# Tuning an antibody against a 4Fe-4S dicluster protein

The target was a 4Fe-4S dicluster domain-containing protein from Thermoprotei.

Target sequence: MSGEITNVISKDNGRFRVNIIIDRCKECGLCVYVCPRRVLRISNRINKLGYRTVEPAHIERCIGCRSCEYVCPDFAIFIEVVKK

Starting antibody Fv: VH: EVQLQESGPSLVKPSQTLSLTCSVTGDSVSSGVWSWIRKFPGNKLEYMGYILYGGRTGYHPSLKSRISITRDTSKNQYYLQLNSVTTEDTATYYCASEQYGVWGAGTTVTVSS VL: DIVLTQSPATLSVTPGDSVSLSCRASQSIFTLLHWYQQKSHESPRLLIKYASTLESGIPSRFSGSGSGTDFTLSINSVETEDFGMYFCQQAFGILRTFGGGTKLEIK

Computed backbone of the complex, before any changes:
């Protein structure tokens, strides 16, 4: 049981924040596929497991639906609501 | 509307295997996070484990040698198997959908000679 | 394991009082914290998801706040049907964990 909070990268659009737990991502692409607004893409960032991690390439499009969060088999991505 | 219902024995003898079924309606067990949770006497809750998209599972470390969670997508059911039970496994067992925050009614299992 | 510590263990109140229940996490869980109510002989009922989002069908007297490690469930003007157990659950760790619960009881 390793530490859970080493590398989290985030972007937000003032309403929703997309958080990526870098070292949990295994490059499966399911979150990219399910996103209805095409917010996500596989990046060139390599995590400590050797996988290219997902990134919020188009954060302005995020509507906060959490489809990406619910589909991720590794619990590597989650959404937060940004308060004003 | 997602609904879950547990079924299985209410009494199991020590050293036997506890097997429970969760029947799901309103969504498919093939997607989402489907879990087993138990409540001990004294109101302590323990997250036992889950089954995810693609059939991947995760288990509480203290149970990892004894627990199995499986599913049958054609019946829209998922299952708990807990081997080598002792009286300390006496609890109310719930199945739950993490995505919807919905739990079954629970089934009380007593482990006794 | 991410440990959730709930306080107080028991809270005795009169209907109409307003109360706050605490849940503290052993590490940051961001806003991935859910609150459940469980009355005697019933299954847990989701009240608040993601720290502050009220679940559909839950009375507006319930609210949640907090992020990181410190979280609060508030009940404005407790009603008689509100007595029972309240649990927090974190969903940040791969292994989900629950707090030990707060019993809300009539004074």
């Amino acid at each position: 049981m390793s530490g859970e909070i080493t590398n989290v990268i985030s972007k937000d659009n003032g309403r929703f924040r997309v958080n990526i737990i870098i070292d949990r991502c295994k490059e499966c692409g399911l979150c990219v596929y399910v996103c209805p607004r095409r917010v996500l893409r596989i990046s060139n960032r390599i995590n400590k497991l050797g996988y290219r991690t997902v990134e919020p390439a188009h954060i302005e499009r995020c509507i906060g639906c959490r489809s990406c969060e619910y589909v991720c088999p590794d619990f590597a991505i989650f959404i937060e609501v940004v308060k004003k | 509307e997602v609904q879950l219902q547990e079924s299985g024995p209410s009494l199991v003898k020590p050293s036997q295997t506890l097997s429970l079924t969760c029947s799901v309606t309103g969504d498919s067990v093939s997607s989402g996070v489907w879990s087993w949770i138990r409540k001990f006497p004294g109101n302590k809750l323990e997250y036992m484990g889950y089954i995810l998209y693609g059939g991947r599972t995760g288990y509480h470390p203290s149970l990892k040698s004894r627990i199995s969670i499986t599913r049958d997508t054609s019946k829209n059911q998922y299952y708990l198997q807990l081997n080598s039970v002792t009286t300390e496994d006496t609890a109310t067992y719930y199945c739950a959908s993490e995505q919807y925050g919905v739990w079954g009614a629970g089934t009380t299992v007593t482990v006794s000679s | 394991d991410i440990v959730l510590t709930q306080s107080p263990a028991t809270l005795s109140v009169t209907p109409g009082d307003s109360v706050s229940l605490s849940c503290r996490a052993s590490q940051s869980i961001f806003t991935l914290l859910h609150w459940y109510q469980q009355k005697s002989h019933e299954s847990p009922r989701l009240l608040i998801k993601y720290a502050s989002t009220l679940e559909s069908g839950i009375p507006s007297r319930f609210s949640g706040s907090g992020s990181g490690t410190d979280f609060t469930l508030s009940i404005n003007s407790v009603e008689t049907e509100d007595f029972g157990m309240y649990f927090c659950q974190q969903a940040f760790g791969i292994l989900r964990t629950f707090g030990g619960g707060t019993k809300l009881e009539i004074k």

All structures, and every call on whether a change helped, hurt or preserved binding, were computed rather than measured.

## 1. Positions L:50 and L:94

The first design changed Y to V at position L:50 and I to L at position L:94. (H: and L: mark the heavy and light chains, each numbered sequentially; target residues have no prefix.) The predicted verdict was a greatly impaired binder.

In the parent, the best design so far, L:Y50 in CDR-L2 lay against R66 and hydrogen-bonded to E69 and Y70, while L:I94 in CDR-L3 touched R24 and F75. Valine lacks tyrosine's reach and hydroxyl, but the variant could not be placed reliably, and either change could have been responsible.

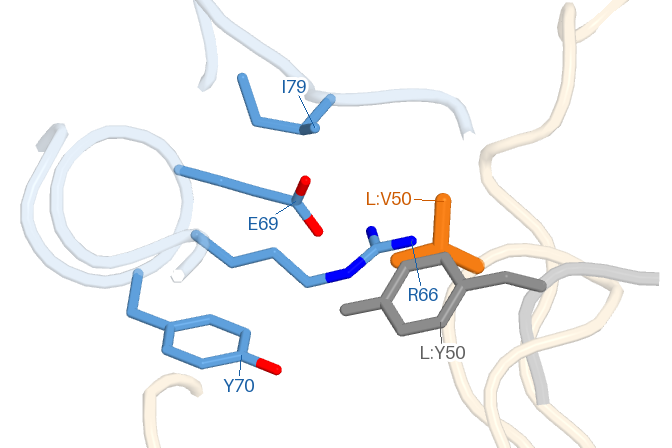
Y to V at position L:50 beside R66, E69, Y70 and I79, with the old side chain gray, the new one orange and target residues blue. Throughout, dashed lines are the polar contacts of just the one model drawn; only those that persist from model to model count as bonds in the text.

## 2. Positions L:50 and L:92

For Y to F at position L:50 with F to L at position L:92, the computed call was much weaker binding than the parent's.

No dependable complex emerged. Phenylalanine removed the hydroxyl available to E69 and Y70, while leucine replaced a CDR-L3 ring that had rested on I21 and F78. Both changes look conservative, yet either may have removed something important.

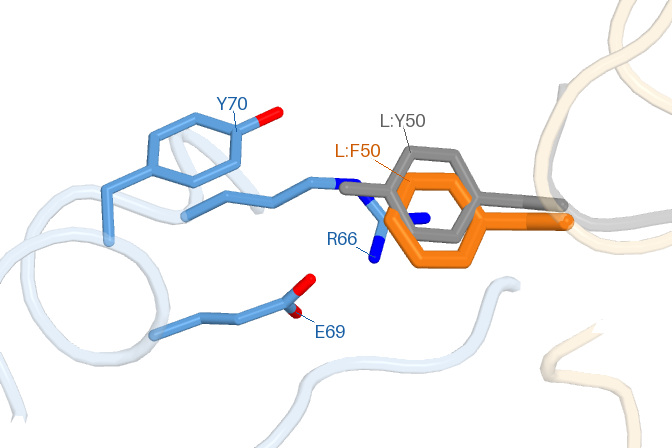
Y to F at position L:50, overlaid on the parent's pose near R66, E69 and Y70.

## 3. Position L:94

The variant with I to R at position L:94 showed poorer predicted binding.

Arginine still touched R24 but lost isoleucine's contact with F75. It also put a positive charge beside R24, so repulsion probably added to the cost of the lost hydrophobic packing.

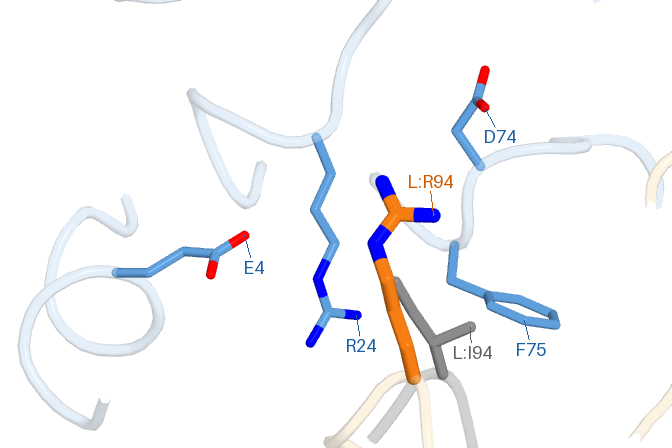
I to R at position L:94, with E4, R24, D74 and F75.

## 4. Positions H:99 and L:93

This design combined Q to G at position H:99 with G to S at position L:93. The modelled verdict was a severely impaired binder.

H:Q99 in CDR-H3 had leaned on Y70, and L:G93 in CDR-L3 had only grazed R24. Deleting one side chain may have cost packing, and adding another may have strained a loop, but there was no trustworthy structure to check.

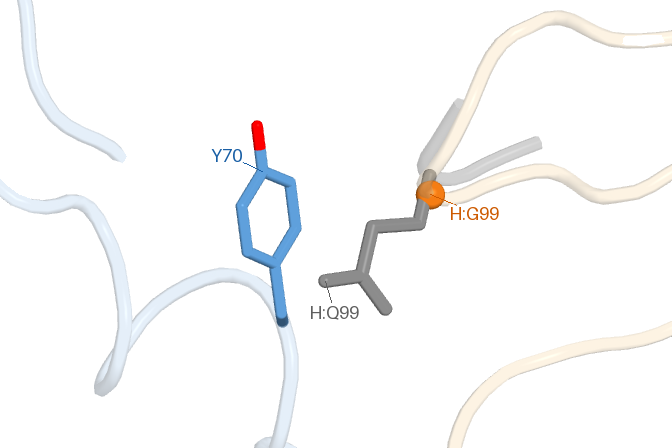
Q to G at position H:99, overlaid on the parent's pose beside Y70.

## 5. Position H:56

With R to Q at position H:56, predicted binding was about level with the parent's, and the parent was kept.

This CDR-H2 arginine had contacted P73 and formed a salt bridge with D74, but it also sat near the positive K26. Glutamine merely brushed P73. Losing the attraction and the repulsion together may have roughly cancelled out.

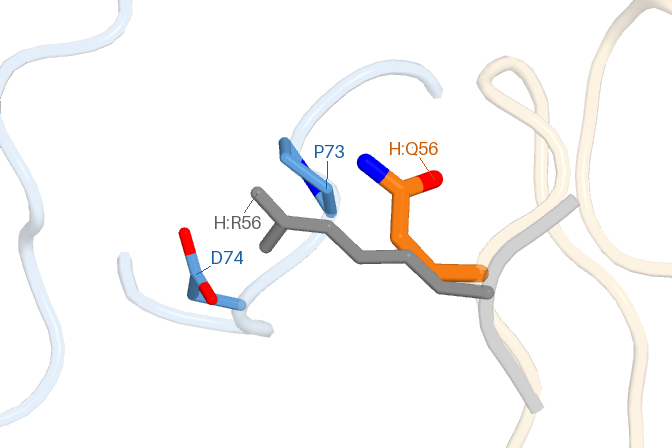
R to Q at position H:56, with P73 and D74.

## 6. Positions H:56 and L:96

The variant with R to Y at position H:56 and R to S at position L:96 showed far poorer computed binding.

Its placement was uncertain. Tyrosine could not keep the salt bridge to D74, and serine was probably too short to meet F75 as L:R96 in CDR-L3 had. Since H:56 had tolerated glutamine, L:96 was the likelier culprit, though the pairing left that unproven.

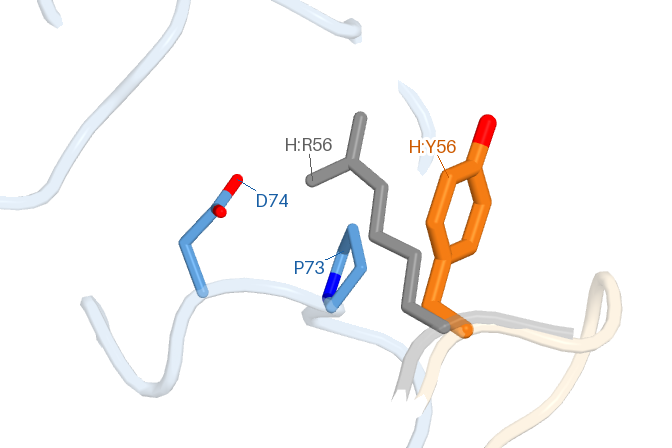
R to Y at position H:56, overlaid on the parent's pose near P73 and D74.

## 7. Positions L:30 and L:50

Next came F to L at position L:30 and Y to D at position L:50. The prediction was a badly impaired binder.

L:F30 in CDR-L1 had covered V8, F78 and E80, a patch that leucine might fill less well. Aspartate brought a negative charge to a position that had hydrogen-bonded to the acidic E69. Without a reliable pose, both explanations remained tentative.

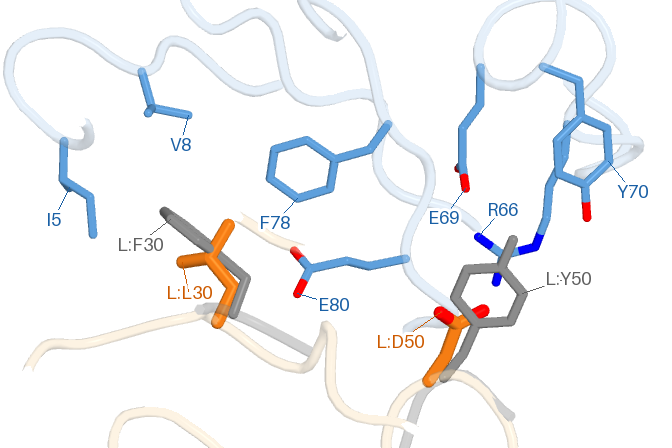
Y to D at position L:50 and F to L at position L:30, overlaid on the parent's pose with I5, V8, R66, E69, Y70, F78 and E80.

## 8. Positions L:93 and L:96

For G to E at position L:93 with R to K at position L:96, the computed call was weaker binding than the parent's.

Despite its opposite charge, glutamate only skimmed R24, as glycine had. Lysine made no lasting target contact. F75 gained a contact with L:L32 but lost those with L:96, H:V33, H:Y50 and H:L52, suggesting that the pocket around its ring had been disturbed.

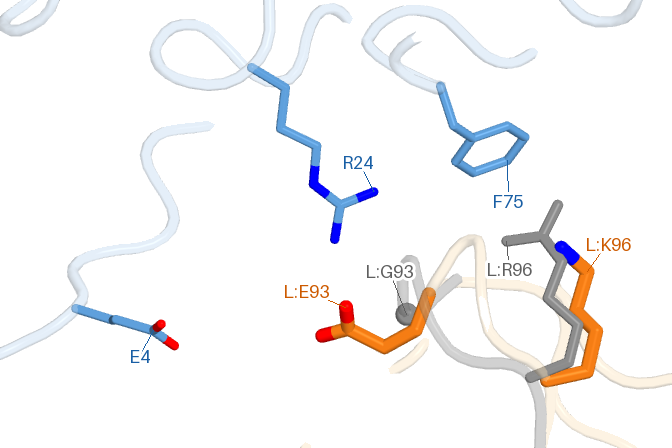
G to E at position L:93 and R to K at position L:96, with E4, R24 and F75.

## 9. Position H:50

The variant with Y to H at position H:50 showed better predicted binding and became the parent.

The smaller, more polar ring in CDR-H2 still sat against F75, while H:R56 stopped packing against P73. These contacts did not explain the gain.

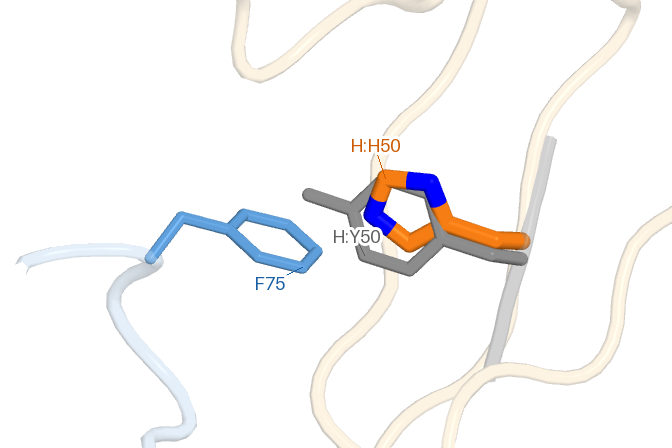
Y to H at position H:50, beside F75.

## 10. Position L:93

This design changed G to N at position L:93. The computed verdict was a greatly impaired binder.

Asparagine turned a glancing contact with R24 into a hydrogen bond, and H:Y53 reached V71, but H:V33 lost F75. Glycine allows backbone shapes that other residues resist, so CDR-L3 may have needed that freedom more than an extra hydrogen bond.

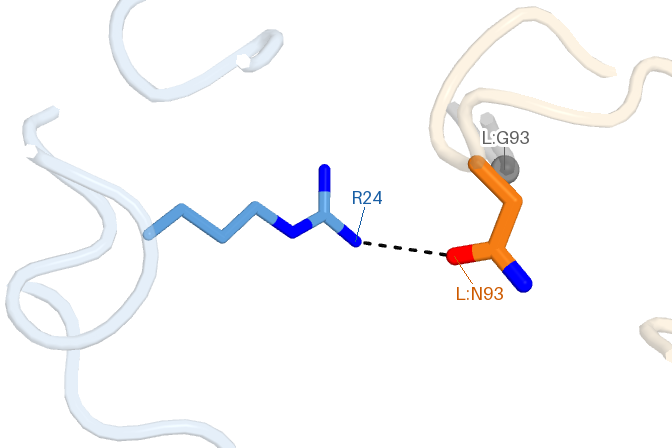
G to N at position L:93, beside R24.

## 11. Positions L:30 and L:96

With F to M at position L:30 and R to Y at position L:96, predicted binding fell far below the parent's.

No convincing pose was found. Flexible methionine replaced the flat ring over V8, F78 and E80, and a rigid ring replaced the arginine beside F75. Either could have spoiled the fit.

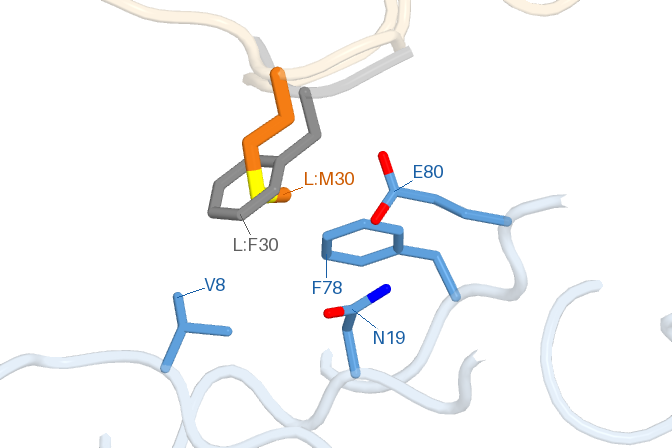
F to M at position L:30, overlaid on the parent's pose with V8, N19, F78 and E80.

## 12. Position L:96

The variant with R to P at position L:96 showed much poorer modelled binding.

It had no well-defined position on the target. Proline lacks the long side chain that had reached F75, and it restricts the backbone, so the damage may have involved both packing and loop shape.

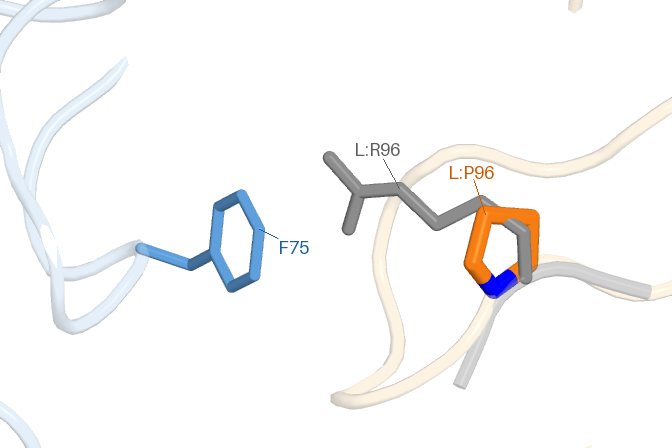
R to P at position L:96, overlaid on the parent's pose beside F75.

## 13. Positions L:50 and L:92

This design paired Y to K at position L:50 with F to R at position L:92. The predicted verdict was a severely impaired binder.

The parent's rings had lain against R66 and against I21 and F78, respectively. Lysine might be repelled by R66, and arginine would poorly match the hydrophobic patch, but the complex was too uncertain to confirm either idea.

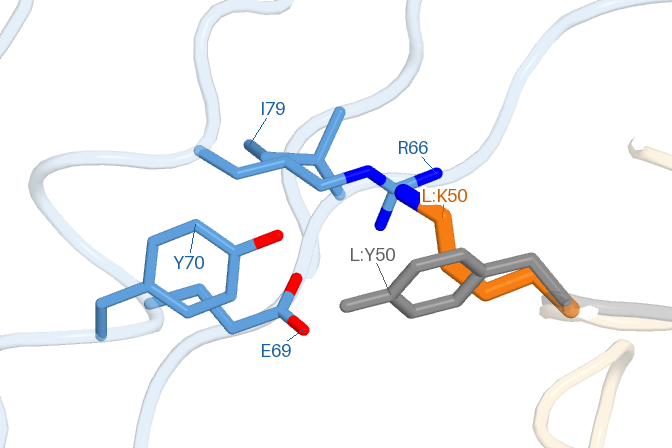
Y to K at position L:50, overlaid on the parent's pose with R66, E69, Y70 and I79.

## 14. Positions H:98 and H:99

For E to R at position H:98 with Q to R at position H:99, the computed call was improved binding, and both CDR-H3 changes were carried forward.

H:E98 had made no consistent target contact, whereas H:R98 reached F75; arginine's long chain and flat, positive tip suit aromatic rings. H:R99 kept the contact with Y70. Elsewhere, H:Y53 gained a hydrogen bond to the V71 backbone and H:R56 no longer sat near K26, while L:Y50 lost its hydrogen bond to Y70 and L:R96 left F75. Neither change could take sole credit.

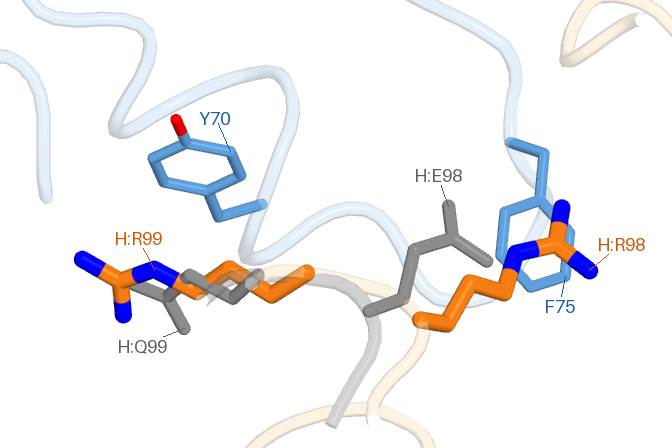
Q to R at position H:99 and E to R at position H:98, with Y70 and F75.

## 15. Positions H:98 and H:99

The variant with R to E at position H:98 and R to G at position H:99 showed poorer predicted binding.

Glutamate let go of F75, and glycine scarcely met Y70. L:R96 returned to F75, and H:R56 was again close to K26. Together, these shifts suggested that CDR-H3 did better when it engaged both target rings.

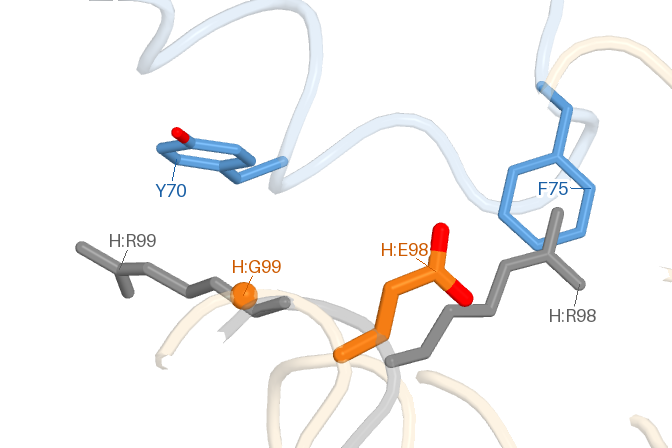
R to G at position H:99 and R to E at position H:98, with Y70 and F75.

## 16. Positions H:50 and H:99

This design changed H to Y at position H:50 and R to Y at position H:99. The modelled verdict was an improved binder, and both changes were kept.

In the parent, H:H50 had only a marginal contact with F75, and tyrosine restored the packing. H:Y99 lay against Y70 as arginine had, now pairing aromatic side chains. Histidine had been favored in design 9, so either the preference at H:50 depended on its neighbors or H:Y99 outweighed a cost there.

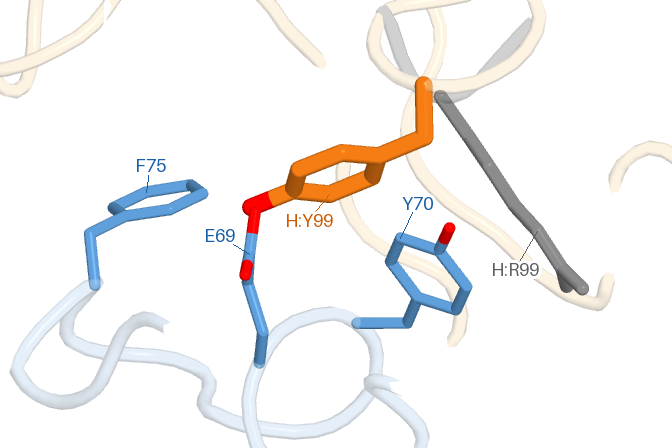
R to Y at position H:99, with E69, Y70 and F75.

## What the predictions favored

Design 16 was the best overall, with a confidently modelled interface and far better predicted binding than the start. Its net changes were E to R at position H:98 and Q to Y at position H:99.

Final sequence: VH: EVQLQESGPSLVKPSQTLSLTCSVTGDSVSSGVWSWIRKFPGNKLEYMGYILYGGRTGYHPSLKSRISITRDTSKNQYYLQLNSVTTEDTATYYCASRYYGVWGAGTTVTVSS VL: DIVLTQSPATLSVTPGDSVSLSCRASQSIFTLLHWYQQKSHESPRLLIKYASTLESGIPSRFSGSGSGTDFTLSINSVETEDFGMYFCQQAFGILRTFGGGTKLEIK

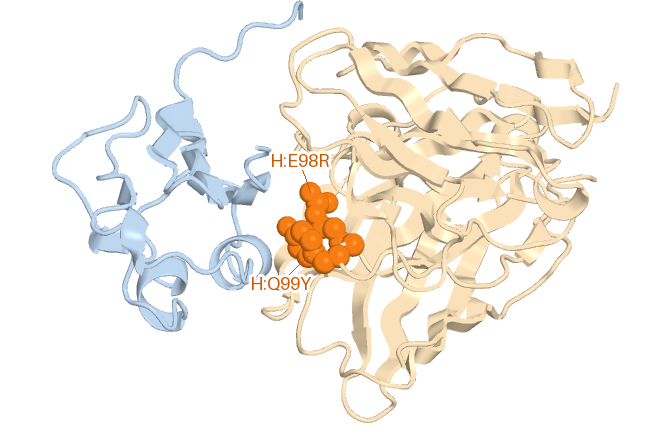
The final complex, with the target pale blue, the binder pale orange and side chains that differ from the start as orange spheres.

The predictions favored a binder that covered the target's aromatic rings. F75 was surrounded by hydrophobic H:V33 and L:I94, aromatic H:Y50 and the long H:R98, while Y70 met H:Y99. F78 and its neighbors took the aromatic L:F30 and L:F92 along with hydrophobic L:L32.

Polar contacts completed the site: L:Y50 with E69, L:T31 with E80, L:S52 with K83, and H:Y53 with the V71 backbone. H:R56 formed a salt bridge with D74, although glutamine had done about as well there.

The predictions argued against a positive charge at L:94 beside R24, and against replacing L:G93 or L:R96, even though neither was a main contact in the final complex. Every design that altered L:F30, L:Y50 or L:F92 also fared far worse, albeit always with a second change present. The favored approach was to leave these light-chain positions intact and give CDR-H3 large side chains that reach F75 and Y70.